# Editing a nanobody against a Deinococcus single-stranded DNA-binding protein

Target sequence: MTQKPQQQPQTQFYLVGKVPVEWTEESDGSVTVRAFNPLLGGFVTDARYYGAVQFEDMGRVQRIDRAAFEQAVRELQAAYSVPA

Starting nanobody (VHH): QVQLQESGGGLVQPGGSLRLSCAASGSISSYTPVGWYRQPPGKQREWVATIMRNGQIIYADSVKGRFAISRDNAKNTVYLQMNDLKPEDTAVYYCNARRRLRTSWGQGTQVTVSS

Predicted starting complex, target first:
Amino acid sequence: MTQKPQQQPQTQFYLVGKVPVEWTEESDGSVTVRAFNPLLGGFVTDARYYGAVQFEDMGRVQRIDRAAFEQAVRELQAAYSVPA
Amino acid sequence: QVQLQESGGGLVQPGGSLRLSCAASGSISSYTPVGWYRQPPGKQREWVATIMRNGQIIYADSVKGRFAISRDNAKNTVYLQMNDLKPEDTAVYYCNARRRLRTSWGQGTQVTVSS
């Protein structure tokens, strides 16, 4: 044991509406779904997004690459950080 | 792609129980997540329960404590035990299973809880 094993986790990125969502399947088969919440300034696990990604993957759910995901997070956070 | 077929739906009184089965046409052991969804009359399809390949289970708040999901990889079958059924549980119930980027859906089974 000298290096991390070859990573098997497969992370996919989505927009569910305007919400950036990270979907990660770990090598043991667990699935973590994290949605960016700009009011909290971070990602939260939200069970609603299990269904959204699986059920709506053909409709209001758009798969995106990491760069687009990171951009969407930055844009949402900037929009919510504007002082009232 | 695995084909999924739900069964076990029917008419039941409030407070009653039903066990739904989701039979897969082949091995389901590599699929994660695997779950149940429902569509009540006139409403959007909603998530009910999820079981992952490693055995982790997550429920929607509305069914927690009343429903139990399980999977039997040897029988390529996923189950939903539904207890203490209520009229708002009336819906078409669908199972699904995801492998990588592809999701397979069953055709649905009707559950009706009539007072």

The site on this Deinococcus single-stranded DNA-binding protein had two parts. The nanobody's CDR loops covered strands and a loop bearing target Tyr14, Trp23, Glu25 and Ser27 through Val31. Framework residues Tyr37, Arg45, Trp47 and Trp105 lay against a helical surface that included target Ala47, Gly51, Gln54 and Phe55.

Numbering is sequential along each chain, and residues belong to the nanobody unless identified as the target's. All structures and outcomes here are computed predictions, untested by experiment.

## Arg98→Gln

The Arg98→Gln mutant was inferior to the starting sequence by the score. In CDR3, Arg98 had hydrogen-bonded to target Tyr14 and rested against target Trp23; with glutamine, the complex could not be modelled reliably. Glutamine can still donate hydrogen bonds, so arginine's reach or charge may have mattered.

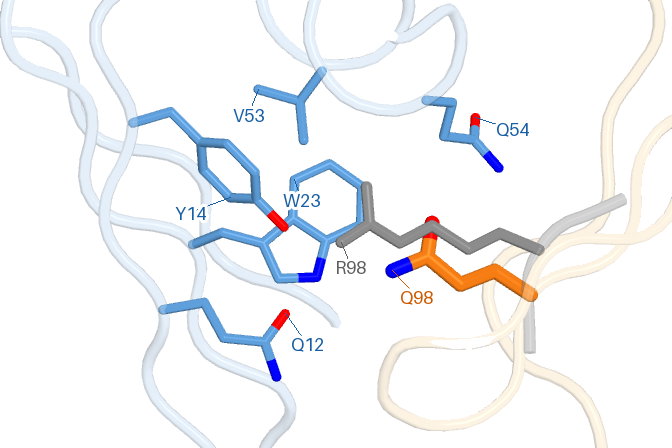
Arg98→Gln near target Tyr14 and Trp23, with the old side chain gray, the new one orange and target residues blue. Only one of the repeated predictions is pictured each time, with dashes for its possible hydrogen bonds; a bond that most other predictions lack is treated as absent in the text.

## Arg98→Ile

Arg98→Ile also scored as inferior, and no dependable binding geometry emerged. Isoleucine offers a hydrophobic surface for target Trp23, but its side chain cannot hydrogen-bond to target Tyr14. Hydrophobicity alone apparently did not replace arginine.

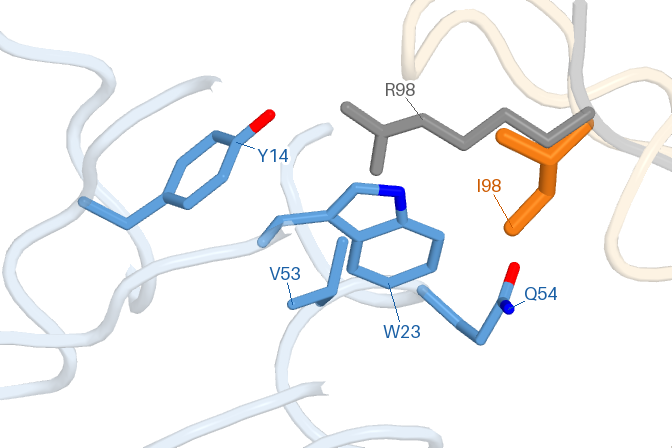
Arg98→Ile beside target Tyr14, Trp23, Val53 and Gln54.

## Arg98→Asp and Leu101→Tyr

Pairing Arg98→Asp with Leu101→Tyr in CDR3 gave an inferior score and an uncertain placement. Aspartate reversed the charge beside target Trp23, while tyrosine added bulk where leucine had fitted against target Gln12 and Arg63. Either edit could have been responsible.

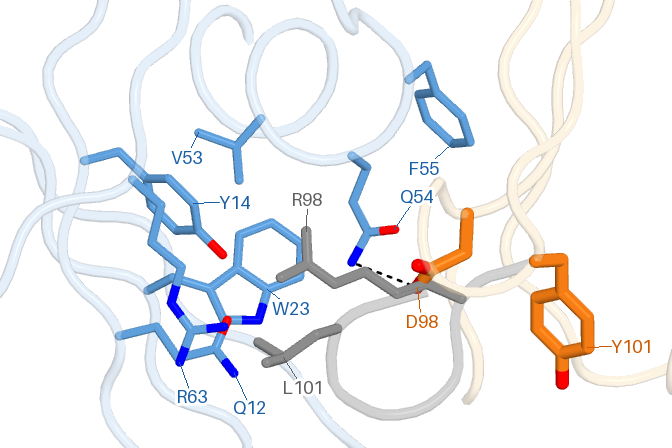
Arg98→Asp and Leu101→Tyr with target Gln12, Tyr14, Trp23 and Arg63.

## Met52→Ser

By the score, Met52→Ser in CDR2 was inferior to the parent sequence. Methionine had spanned target Ser30, Val31 and Tyr50, linking the strand and helical parts of the site. The mutant could not be positioned with confidence, plausibly because small, polar serine left that space unfilled.

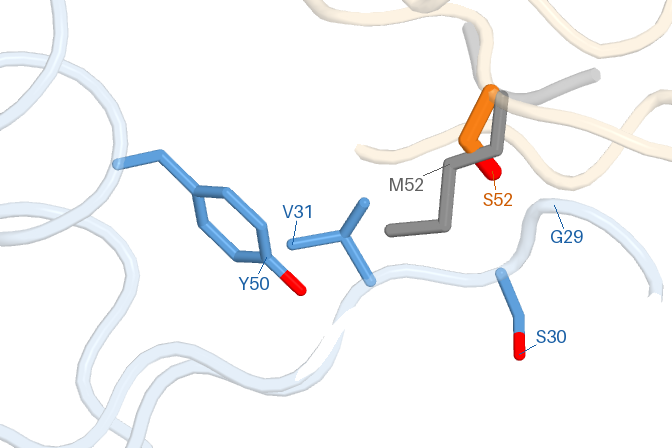
Met52→Ser laid onto the parent's pose, near target Ser30, Val31 and Tyr50.

## Pro33→Val and Leu101→Pro

The mutant carrying Pro33→Val and Leu101→Pro scored as inferior, with no trustworthy model of its complex. Pro33 in CDR1 had touched target Trp23 and Val31, and Leu101 had met target Gln12 and Arg63. Removing one proline and introducing another may have reshaped both loops, but this mutant did not separate the effects.

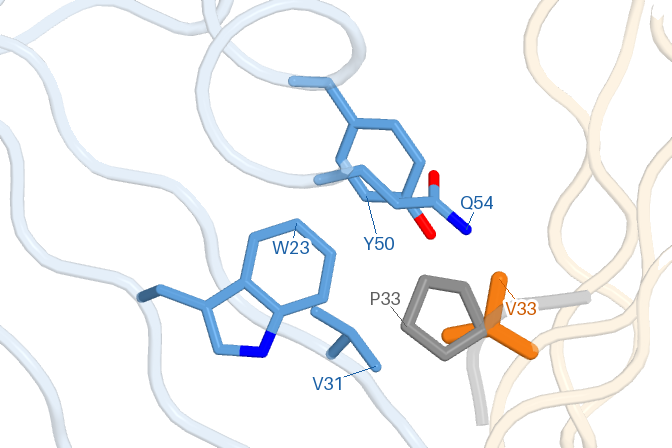
Pro33→Val among target Trp23, Val31, Tyr50 and Gln54.

## Asn54→Phe and Ile58→Asn

Together, the CDR2 edits Asn54→Phe and Ile58→Asn were inferior by the score. Asn54 had hydrogen-bonded to target Asp28, and Ile58 had leaned on target Tyr50. The new contacts were unresolved, but phenylalanine lacks a side-chain donor and asparagine offers little nonpolar surface, so both were plausible mismatches.

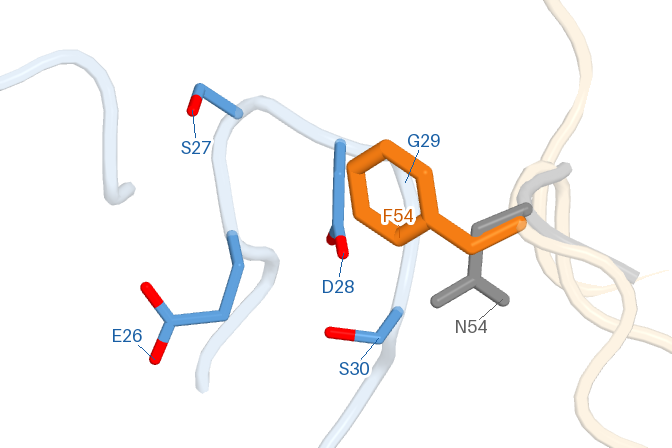
Asn54→Phe superimposed on the parent's pose, by target Ser27, Asp28 and Ser30.

## Ile58→Arg and Arg98→Lys

Ile58→Arg with Arg98→Lys likewise proved inferior by the score and left the binding mode in doubt. Lysine kept the charge at 98 but lacked the flat guanidinium group that suits aromatic neighbours such as target Trp23. Replacing the hydrophobic partner of target Tyr50 with a charged one could equally have caused the decline.

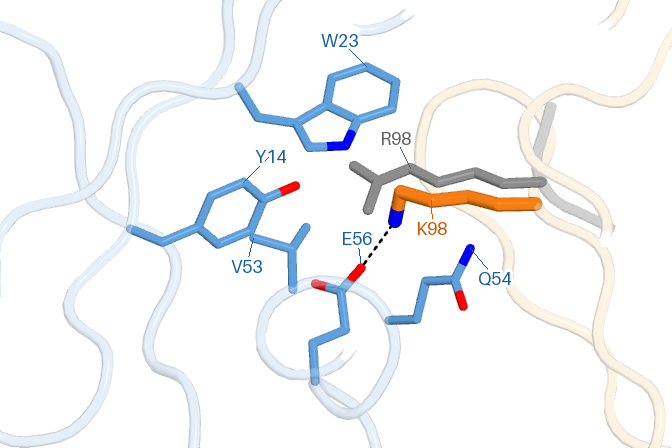
Arg98→Lys near target Tyr14, Trp23 and Gln54.

## Ile58→Val and Arg100→Gly

The combination of Ile58→Val and Arg100→Gly was superior by the score and became the parent sequence. Valine kept the contact with target Tyr50 and added target Ala47. Arg100 in CDR3 had only grazed target Glu25, and glycine made no consistent contact. Elsewhere, Gln44 met target Arg60. A neater fit at 58 or a freer CDR3 backbone might explain the gain.

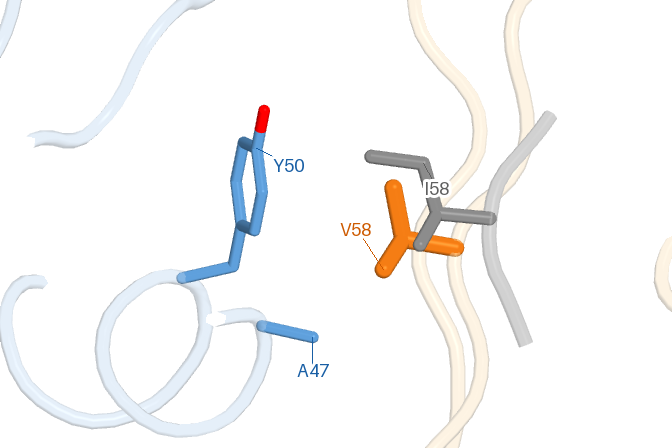
Ile58→Val beside target Ala47 and Tyr50.

## Asn54→Ala and Arg98→Thr

Against the new parent, Asn54→Ala plus Arg98→Thr scored as far inferior. No credible complex was obtained. Alanine could not keep the side-chain hydrogen bond to target Asp28, and threonine was probably too short to reach target Tyr14, so two loops may have lost support at once.

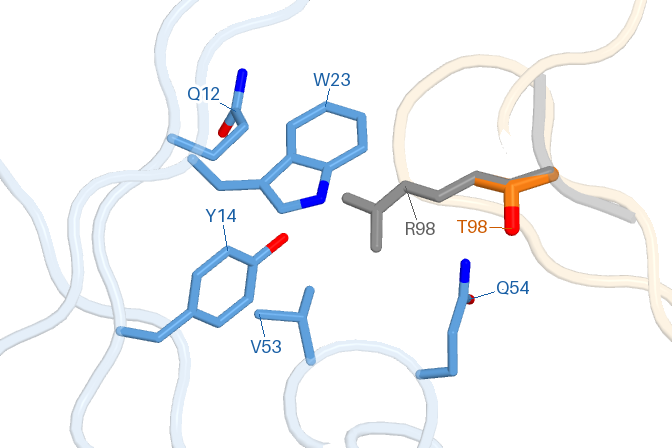
Arg98→Thr laid onto the parent's pose, with target Gln12, Tyr14 and Trp23.

## Pro33→Val

On its own, Pro33→Val scored about level with the parent sequence and was not kept. Proline had touched only target Trp23 in this parent, whereas valine also reached target Val31 and Gln54. Hydrogen bonds appeared elsewhere, including Thr50 to target Gln54, but Thr32 lost target Gly29 and Gln44 lost target Arg60, perhaps cancelling the gains. This tolerance suggested that Leu101→Pro had been the costly edit in the earlier pair, although the background differed.

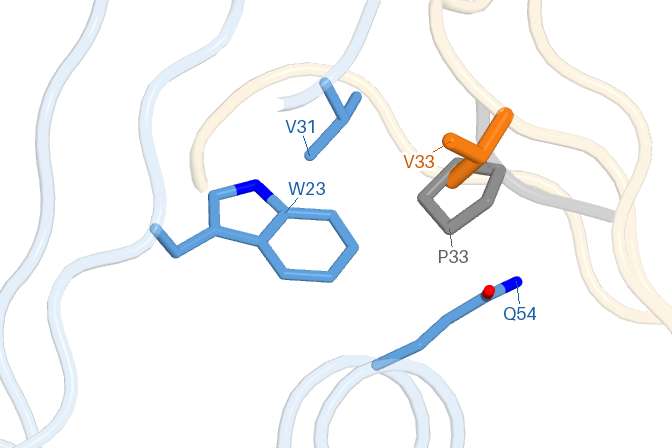
Pro33→Val with target Trp23, Val31 and Gln54.

## Thr32→Ser and Gly100→Arg

Combining Thr32→Ser with Gly100→Arg produced a mutant inferior by the score. Thr32 in CDR1 had sat against target Glu25 and Gly29, hydrogen-bonding to the latter's backbone; serine merely brushed target Glu25. The restored arginine found no lasting partner. In CDR2, Gln56 gained a hydrogen bond to the backbone of target Val31, while Asn54 lost its bond to target Asp28.

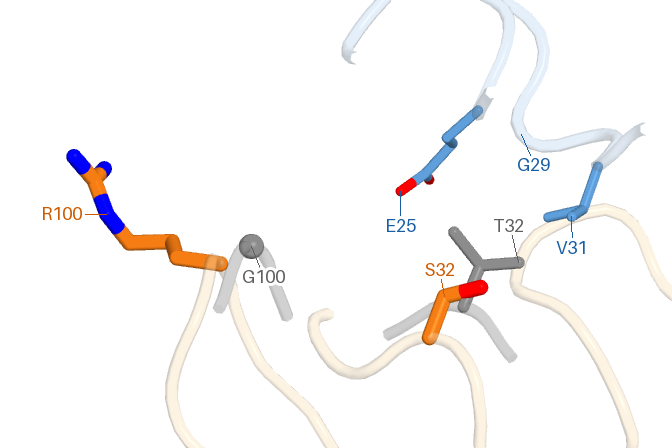
Thr32→Ser and Gly100→Arg, shown with target Glu25, Gly29 and Val31.

## Thr32→Ser

Thr32→Ser alone was far superior by the score and was carried forward. Serine only skimmed target Glu25 and Gly29, so its own contacts did not explain the gain. Removing a methyl group may have let the interface resettle: Gln56 bonded to the backbone of target Val31 and Asn96 to target Gln54, although Asn54 again lost its bond to target Asp28. The preceding mutant differed only by Arg100, which marked that arginine as harmful in this background.

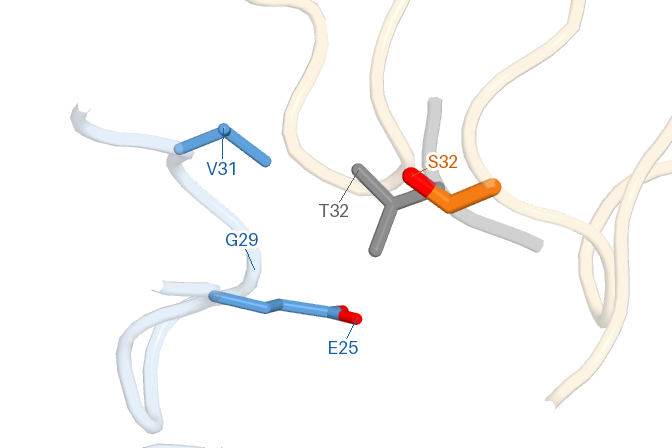
Thr32→Ser near target Glu25, Gly29 and Val31.

## Arg53→Tyr

The score placed Arg53→Tyr as far inferior to the parent sequence. This CDR2 arginine had formed a salt bridge with target Glu25, and the mutant had no well-defined placement. Neutral, bulky tyrosine was probably a poor match for an acidic stretch that also held target Asp28.

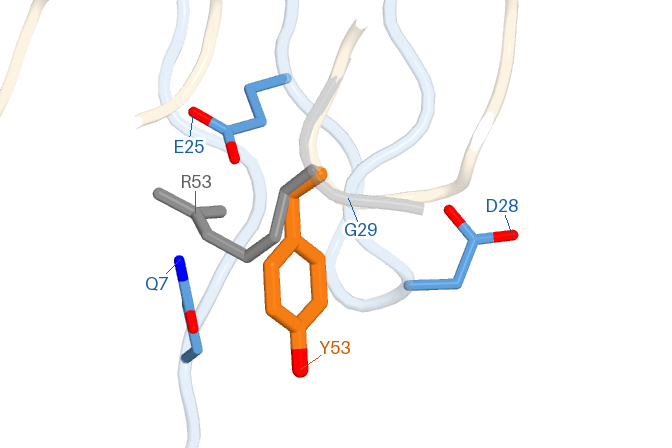
Arg53→Tyr overlaid on the parent's pose, by target Glu25, Asp28 and Gly29.

## Gln56→Phe

Gln56→Phe, also in CDR2, was far inferior by the score. Glutamine had hydrogen-bonded to the backbone of target Val31, which a phenyl ring cannot do. Either that loss or the ring's bulk may have mattered, but the model was too uncertain to tell.

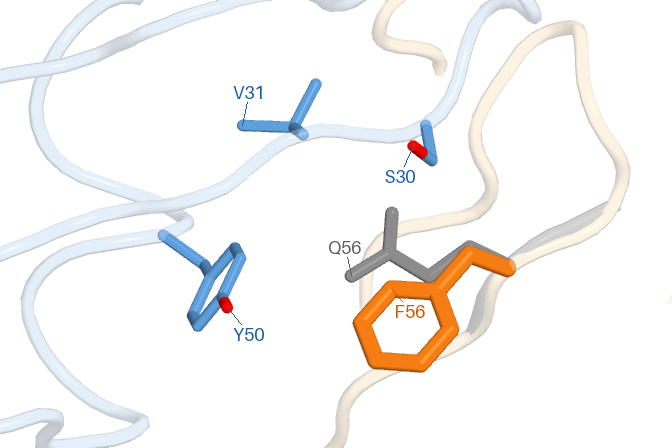
Gln56→Phe laid onto the parent's pose, near target Ser30, Val31 and Tyr50.

## Pro33→Thr and Asn96→Lys

With Pro33→Thr and Asn96→Lys, the mutant scored as superior, and both edits entered the parent sequence. Threonine kept the contact with target Trp23 and added target Val31, though position 33 lost its backbone hydrogen bond to target Gln54. In CDR3, Asn96 had bonded to target Gln54; the longer lysine lay along that residue, bonded to its backbone and formed a salt bridge with target Asp57.

Meanwhile, Ser32 gained a hydrogen bond to target Glu25, Arg53 lost its salt bridge there, and Gln56 lost its bond to target Val31. The new charge pair was a plausible benefit, but neither edit was tested alone.

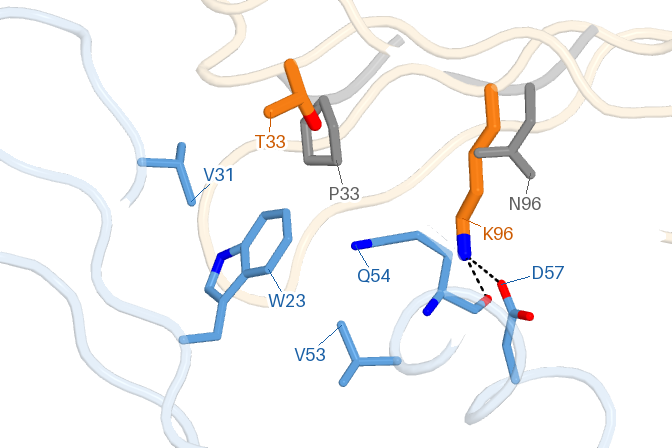
Pro33→Thr and Asn96→Lys with target Trp23, Val31, Gln54 and Asp57.

## Ser32→Thr and Arg99→Phe

Ser32→Thr together with Arg99→Phe gave a far inferior score. Threonine preserved serine's contacts with target Glu25. Arg99 in CDR3 had lightly touched target Gln10 and Glu25, whereas phenylalanine engaged nothing steadily. Thr33, Met52 and Arg53 lost contacts with target Val31, Ser30 and Ser27, respectively. The extra methyl group, the lost charge or both may have disturbed how the loops sat.

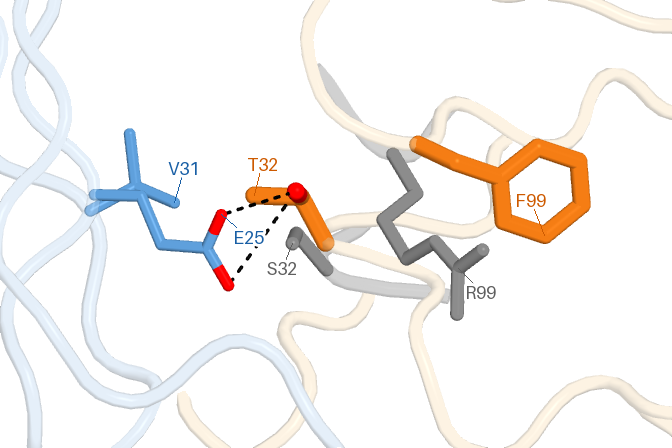
Ser32→Thr and Arg99→Phe, shown with target Glu25 and Val31.

## Gly100→Phe

By the score, Gly100→Phe was far inferior. Glycine's backbone had hydrogen-bonded to target Glu25 in this parent; phenylalanine kept that bond and added packing against target Gln10 and Glu25. However, Lys96 lost its packing against target Gln54, Arg98 lost its bond to the same residue, and Trp47 traded target Arg48 for target Tyr50. The ring seemed to gain local contact at the expense of the wider fit.

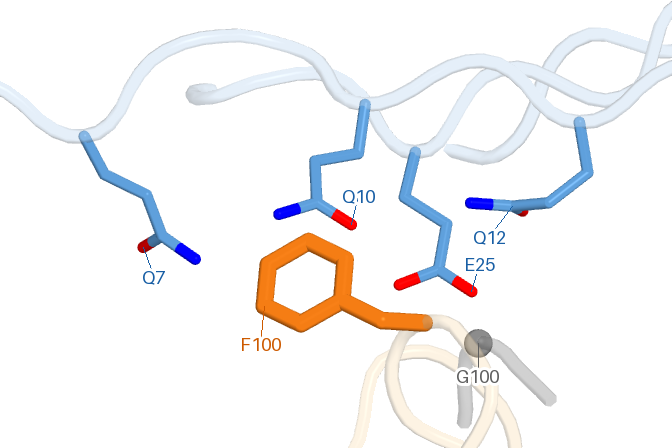
Gly100→Phe beside target Gln7, Gln10, Gln12 and Glu25.

## Arg98→Leu

The Arg98→Leu mutant scored as far inferior. In this parent, arginine had hydrogen-bonded to target Gln12, Tyr14 and Gln54, paired with target Glu25 in a salt bridge and lain against target Trp23. Leucine retained only the tryptophan contact, and Thr33, Gln44 and Met52 also lost packing. Arginine's polar network therefore appeared to help hold the whole interface in place.

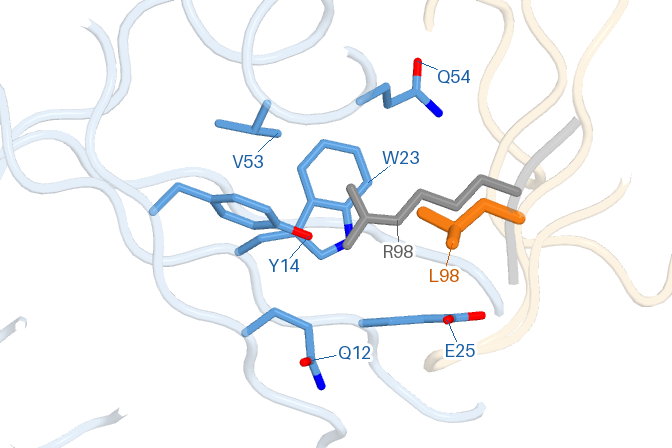
Arg98→Leu among target Gln12, Tyr14, Trp23, Glu25 and Gln54.

## The resulting design and what the target favors

The best design carried Thr32→Ser, Pro33→Thr, Ile58→Val, Asn96→Lys and Arg100→Gly. It was far superior to the start by the score, and its interface was predicted with confidence.

Final sequence: QVQLQESGGGLVQPGGSLRLSCAASGSISSYSTVGWYRQPPGKQREWVATIMRNGQIVYADSVKGRFAISRDNAKNTVYLQMNDLKPEDTAVYYCKARRGLRTSWGQGTQVTVSS

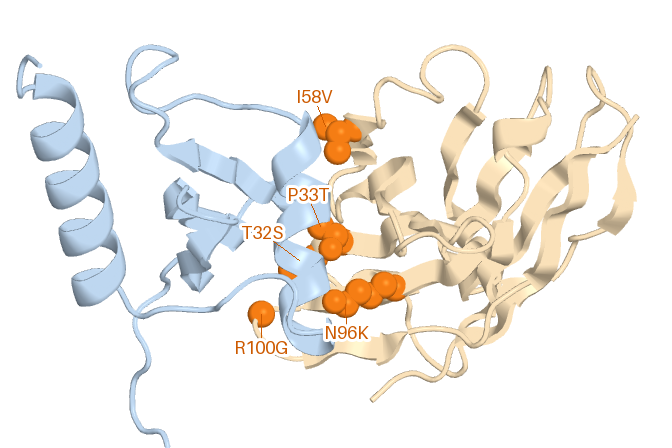
The whole final complex, with the target pale blue, the nanobody pale orange and side chains that differ from the start as orange spheres.

The predictions favor arginine at 98, where it joins packing against target Trp23 with a polar network spanning strands and helix. Around it, they favor a long nonpolar side chain at 52 and a compact one at 58 against target Tyr50, arginine at 53 by the acidic loop, and glutamine over phenylalanine at 56. Small residues are preferred near target Glu25, namely serine at 32 and glycine at 100. Thr33 and Lys96 are favored as a pair, the lysine meeting target Asp57.

Asn54 and Leu101 also carry contacts, though they were edited only in pairs, and the unedited framework residues Tyr37, Arg45, Trp47 and Trp105 cover the helical surface. The predictions argue against replacing Arg98, shrinking Met52 to serine, restoring Arg100, or placing aromatic rings at 53, 56 or 100, even where a ring adds contacts of its own.